The binder covers a mostly helical surface of a plasmid stabilization protein, where a strip of hydrophobic side chains is bordered by histidines and charged residues.

Target sequence: MYAIKTHPLVEEDLKNFDHSLIVLIFKKLTQLQHSPLLGQPLGNKNNLDLSGYYKTYVAKKQVRIVYKIIENELVIYVVTVGKREEMEVYKEAMKRV

Starting minibinder, 94 residues: SAAARLKQLQNDEWIARNSLGFRFRTNFSELKKMSKSEAGRILAKELKKIAKKYNKVANGEGSLEKKLKEYAKVDKKLKKLEKKLKKAKKALAQ

The predicted pose of the binder on its target:
């Protein structure tokens, strides 16, 4: 239903994961295509304003995916995929938005 | 139901196709960095043969079930190549 589009730097993000995590990340992306709102909305916290973005998790919260829903185009725009500490993932997402 | 089965096969094909596509791009990038070594050139040739098979499946007219079986074969070959690539990178780093 929704198409997946990614920020160019997501290709670099994905290099940090082994094959099994890559498969699980893409599986989560198919879930988002059918249920865009399964993630949690983000907001303004610790001087990081990600209002209008969402997060979801892969592999028992080992991986965080930050994304935006572009409803008028039926697009899930993936901004960041990160394994690092929570704030590091959000700081990186802020650089990309 | 038949509709639910079709949807599952479509999702599985999308996952396999895109995860393999990502791995091909990454492995080609790594082997380009190793192009001066004999091991890098041999593995790049091997990767091109595997990628040719993958592209034929991904762009072909086969059923989703047939595509998934072929992706599994590509996955096995790619895993073996990736182990060789990891060993070659380690050897060149010394």
């Amino acid at each position: 239903m929704y198409a997946i589009k990614t920020h160019p730097l997501v290709e670099e993000d994905l290099k940090n994961f082994d094959h099994s995590l890559i498969v699980l990340i893409f599986k989560k992306l198919t879930q988002l295509q059918h249920s865009p709102l399964l993630g949690q909305p983000l907001g303004n916290k610790n001087n990081l304003d990600l209002s209008g973005y969402y997060k979801t998790y892969v592999a028992k919260k080992q991986v965080r995916i930050v994304y935006k829903i572009i409803e008028n185009e039926l697009v899930i725009y993936v901004v960041t995929v990160g394994k690092r500490e929570e704030m590091e993932v959000y700081k990186e997402a802020m650089k990309r938005v | 139901s038949a509709a639910a089965r079709l949807k599952q096969l479509q999702n599985d094909e999308w996952i396999a196709r895109n995860s393999l596509g990502f791995r091909f791009r990454t492995n080609f990038s790594e082997l380009k960095k190793m192009s001066k070594s004999e091991a890098g050139r041999i593995l790049a040739k091997e990767l091109k043969k595997i990628a040719k098979k993958y592209n034929k499946v991904a762009n072909g007219e086969g059923s989703l079930e047939k595509k998934l079986k072929e992706y599994a074969k590509v996955d096995k070959k790619l895993k073996k190549l990736e182990k060789k690539l990891k060993k070659a990178k380690k050897a060149l780093a010394q």

The binder's first helix crosses target F26, running from target H34 at one end to target E11 and H19 at the other. Its third helix also reaches H19. Nothing here is measured in a laboratory: every structure and every effect is computed. Each candidate is compared with the reference, the best design so far, which is initially the starting sequence.

## Candidate 1: F22M

With F22M, predicted affinity falls sharply. Binder F22 rests against target E11, L14, K15 and I22, whereas the methionine variant has no reliable placement. Methionine is also hydrophobic, so its slender, flexible shape may be the difficulty.

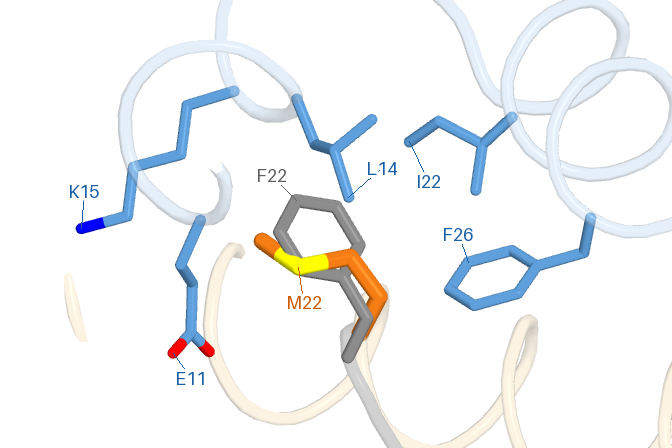
F22M beside target E11, L14, K15, I22 and F26, with the old side chain gray, the new one orange and target residues blue. Dashes in these pictures mark polar contacts in a single prediction; a bond that most other predictions lack is treated as absent in the text.

## Candidate 2: R23E

R23E makes predicted affinity fall steeply. Binder R23 lies against target H19, and after the charge reversal the complex cannot be modelled with confidence. A second carboxylate may be unwelcome where binder E82 already meets that histidine.

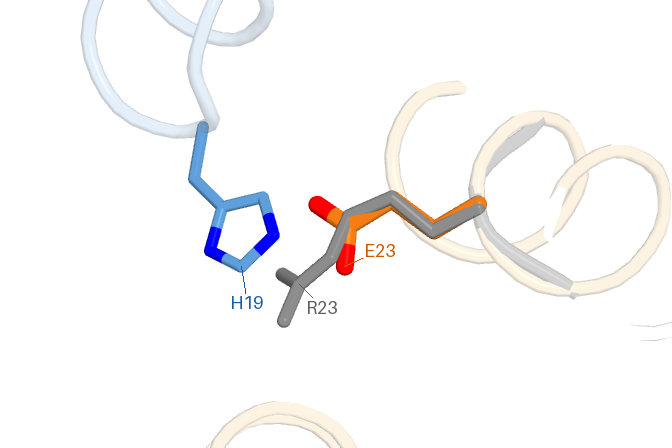
R23E near target H19, laid onto the reference pose.

## Candidate 3: F22L

F22L leaves predicted affinity about level. Leucine retains target E11, L14 and I22 but loses K15, while the hydrogen bond to target H19 passes from binder E82 to R23. A branched hydrophobe apparently can replace the ring, though the reference keeps F22.

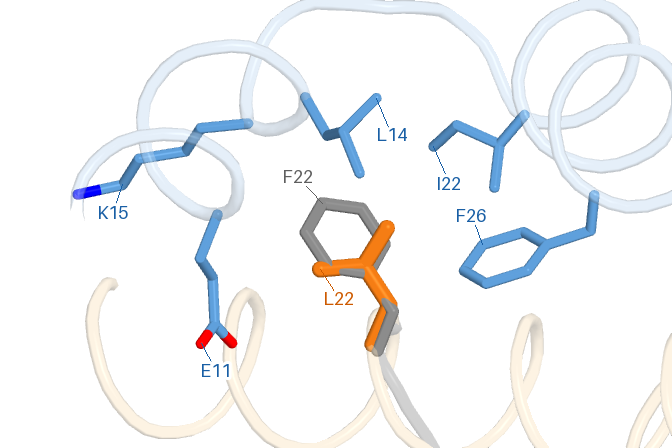
F22L among target E11, L14, K15, I22 and F26.

## Candidate 4: W14Q

Predicted affinity falls sharply with W14Q. Binder W14 spans target I4, F26, L29 and T30, and no dependable arrangement emerges without it. The smaller, polar glutamine probably cannot cover this largely nonpolar patch as the broad indole does.

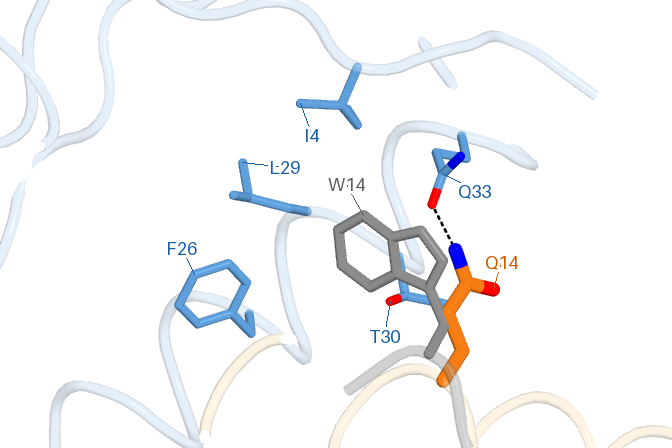
W14Q facing target I4, F26, L29, T30 and Q33.

## Candidate 5: K7Y and R25A

Together, K7Y and R25A bring a large fall in predicted affinity. In the reference, binder K7 touches target H34 and binder R25 forms a salt bridge with target E11. The variant's placement is uncertain. Alanine cannot supply that bridge, but the pair does not reveal each swap's share.

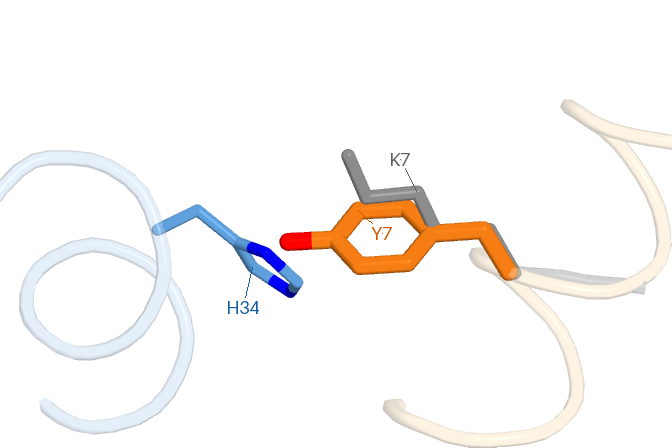
K7Y near target H34, superimposed on the reference pose.

## Candidate 6: R25H

With R25H alone, predicted affinity falls steeply. The binder loses the arginine that pairs with target E11, and no convincing complex remains. Histidine is shorter and mostly neutral, suggesting that reach and positive charge matter here.

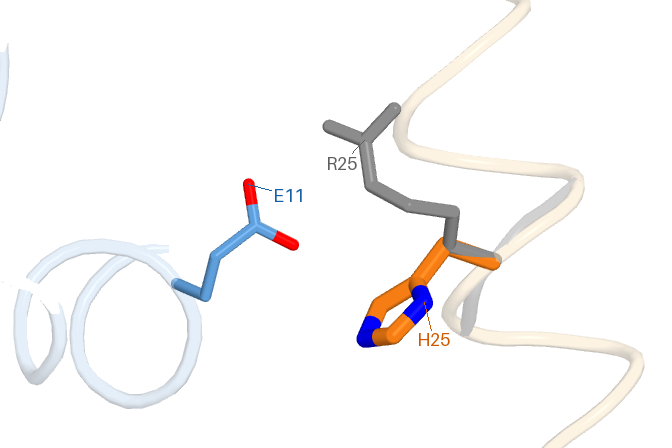
R25H near target E11, laid onto the reference pose.

## Candidate 7: F22T

Predicted affinity falls with F22T. The reference's packing against target E11, L14, K15 and I22 gives way to an uncertain pose. Threonine is branched, but probably too small and polar to serve as leucine does.

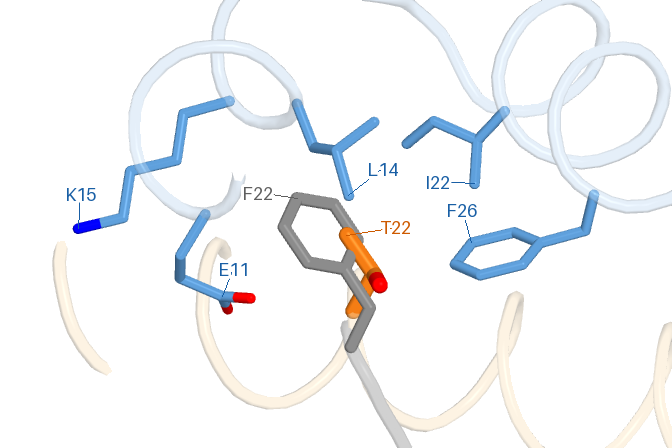
F22T beside target E11, L14, K15, I22 and F26.

## Candidate 8: I15W and N18I

Combining I15W with N18I makes predicted affinity fall sharply. Binder I15 normally meets target F26, K27 and T30, and binder N18 also touches F26. The variant cannot be placed reliably. Tryptophan may crowd the target helix, although either swap could be responsible.

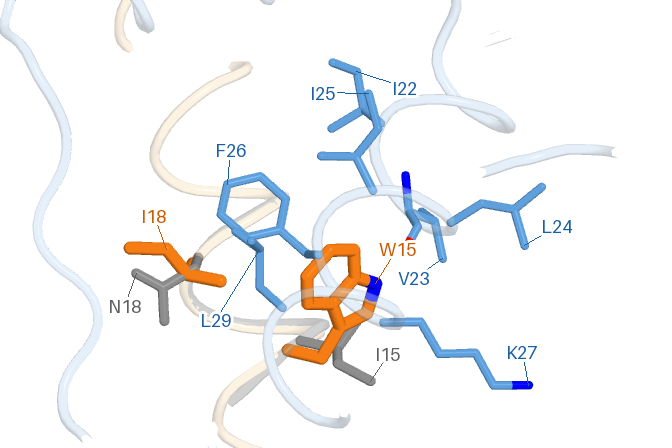
I15W and N18I on the reference pose, near target residues including V23, F26 and K27.

## Candidate 9: N18G and R25N

A large fall in predicted affinity follows N18G with R25N. The swaps remove a side chain resting on target F26 and the charge paired with target E11, leaving the binding geometry unresolved. Glycine may also loosen the helix, but losing binder R25 could suffice.

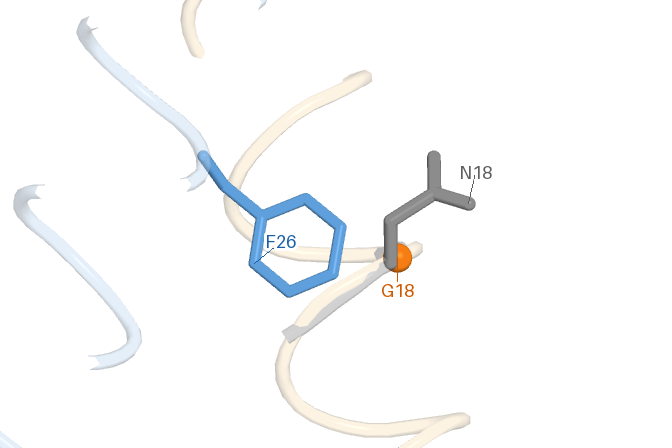
N18G near target F26, overlaid on the reference pose.

## Candidate 10: R23K

With R23K, predicted affinity falls. Lysine still touches target H19 and adds a hydrogen bond to it, while binder E82 loses its own. That exchange also occurs harmlessly with F22L, so it hardly explains the fall. Positive charge alone appears insufficient here.

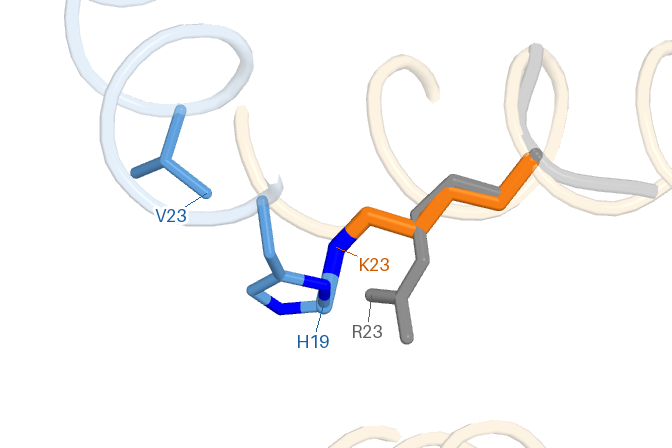
R23K beside target H19 and V23.

## Candidate 11: I15Q and N18Y

Predicted affinity falls steeply when I15Q accompanies N18Y. Both original binder residues lean on target F26, and their replacements yield no trustworthy pose. Added polarity at 15 or bulk at 18 could disturb this close approach, but the effects cannot be separated.

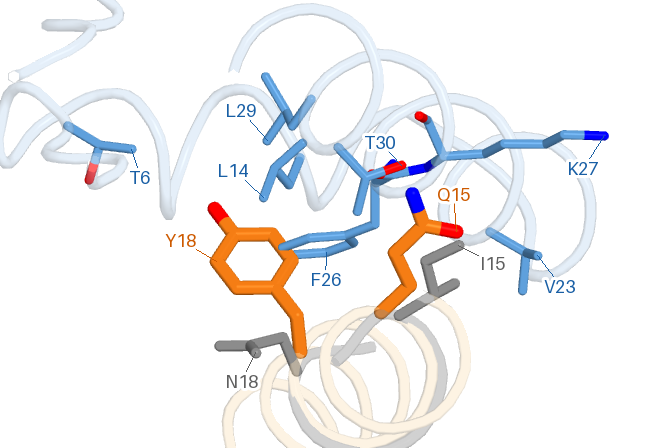
I15Q and N18Y on the reference pose, near target residues including F26, K27 and T30.

## Candidate 12: K7Q

With K7Q, predicted affinity rises sharply, and this candidate becomes the reference. Lysine merely rests against target H34, whereas glutamine keeps the contact and adds a hydrogen bond. A neutral amide, able to donate or accept such bonds, plausibly suits histidine better than a positive charge does.

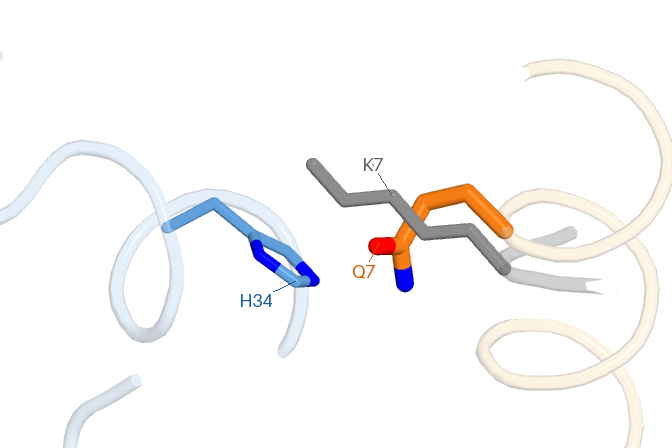
K7Q beside target H34.

## Candidate 13: N11D and I15V

Predicted affinity rises with N11D and I15V, and both are carried forward. Binder D11 preserves asparagine's contact with target T30 and hydrogen bond to target H34, and now also packs against H34. The smaller binder V15 keeps target F26 and K27 but releases T30. A carboxylate may partner the histidine better, though neither swap is tested alone.

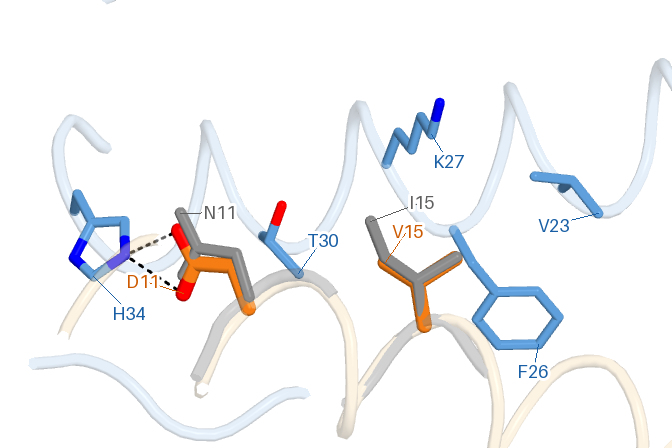
N11D and I15V along target V23, F26, K27, T30 and H34.

## Candidate 14: F22I

Predicted affinity holds roughly steady with F22I, so the reference retains phenylalanine. Isoleucine keeps target L14 and I22, trading E11 and K15 for F26. Binder S19 and R25 gain packing against target V23 and E11, respectively, while binder Q7 loses its hydrogen bond to target H34. Again, a sizeable branched hydrophobe seems adequate.

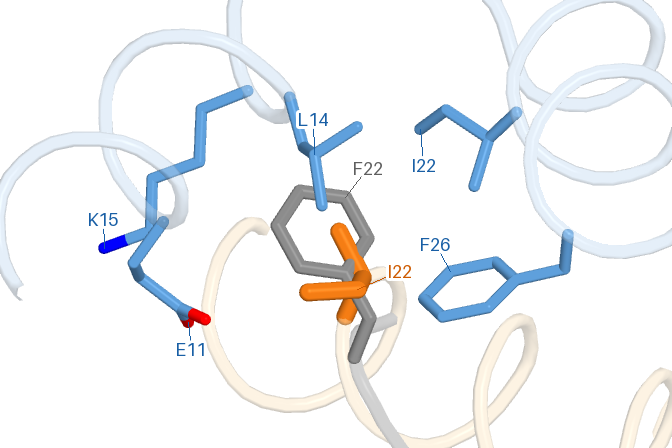
F22I among target E11, L14, K15, I22 and F26.

## Candidate 15: R23L and T26S

Together, R23L and T26S make predicted affinity rise, and both enter the reference. Binder L23 gives up arginine's hydrogen bond to target H19 but nestles against both H19 and I22. Binder residue 26 only grazes target K15, before and after. Better nonpolar packing is a plausible cause, although the leucine is not tested alone.

Elsewhere, binder V15, S19 and F22 gain contacts with target T30, V23 and F26, respectively. Binder D11 leaves T30, and binder Q7 loses its hydrogen bond to target H34, suggesting that this bond is not glutamine's whole advantage.

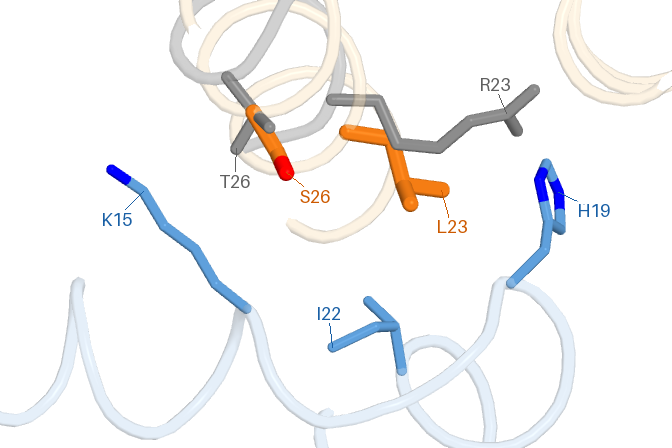
R23L and T26S near target K15, H19 and I22.

## Candidate 16: K79N

K79N leaves predicted affinity essentially unchanged and is not kept. From the binder's third helix, either side chain touches target H19, so lysine's charge seems dispensable. Binder D11 regains target T30, while binder F22 loses target F26.

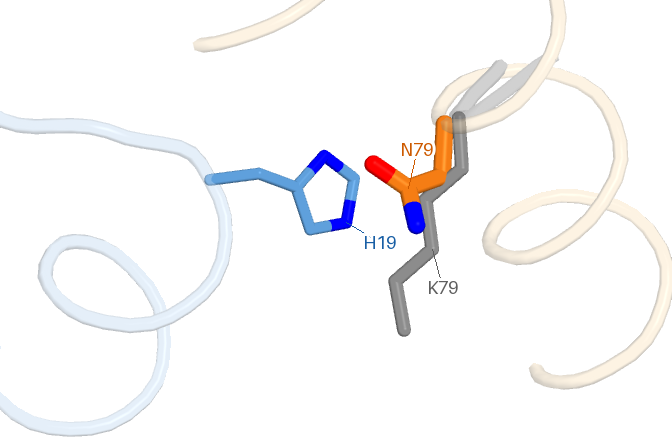
K79N beside target H19.

## Candidate 17: Q7V and F22K

With Q7V and F22K, predicted affinity falls sharply, and the reference stands. Valine removes the amide beside target H34, and lysine puts a charge where the binder's ring meets target L14, I22 and F26. Either could account for the lack of a credible pose.

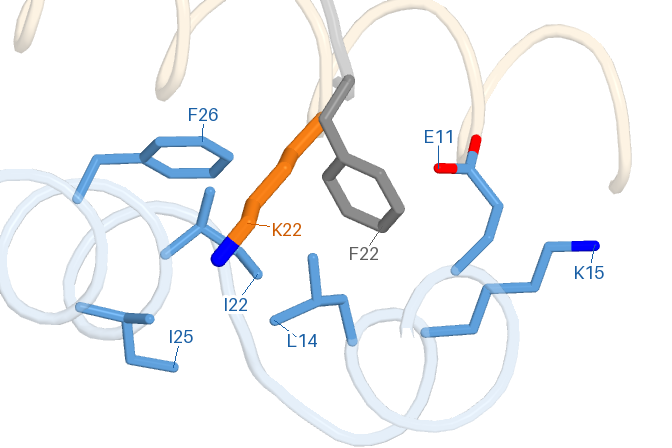
F22K on the reference pose, near target residues including L14, I22 and F26.

## The resulting design

The best design is candidate 15, carrying K7Q, N11D, I15V, R23L and T26S. Its interface is confidently modelled, and its predicted affinity is far above that of the start.

Final sequence: SAAARLQQLQDDEWVARNSLGFLFRSNFSELKKMSKSEAGRILAKELKKIAKKYNKVANGEGSLEKKLKEYAKVDKKLKKLEKKLKKAKKALAQ

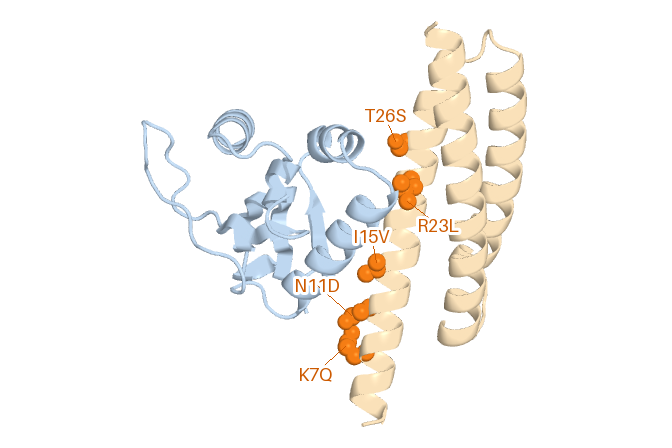
The final complex, with the target pale blue, the binder pale orange and side chains that differ from the start as orange spheres.

## What this target wants

The predictions favor a helix with two hydrophobic anchors. Binder W14 covers the patch around target F26 and L29, while phenylalanine, leucine or isoleucine at binder position 22 covers target L14 and I22. Between them, the best design sets the modest side chains V15, N18 and S19 against target F26.

At the edges, the predictions favor binder Q7 beside target H34 and binder R25 paired with target E11. Binder D11 at target H34 and binder L23 at target H19 and I22 are also favored, each as part of a double swap. The binder's third helix surrounds H19 with D75, L78, K79 and E82, the two acids supplying hydrogen bonds.

On the binder, the predictions argue against glutamine at 14, methionine or threonine at 22, glutamate or lysine at 23, and histidine at 25. Extra bulk at 15 and 18, or a charge at 22, also looks risky, though that evidence comes only from paired swaps.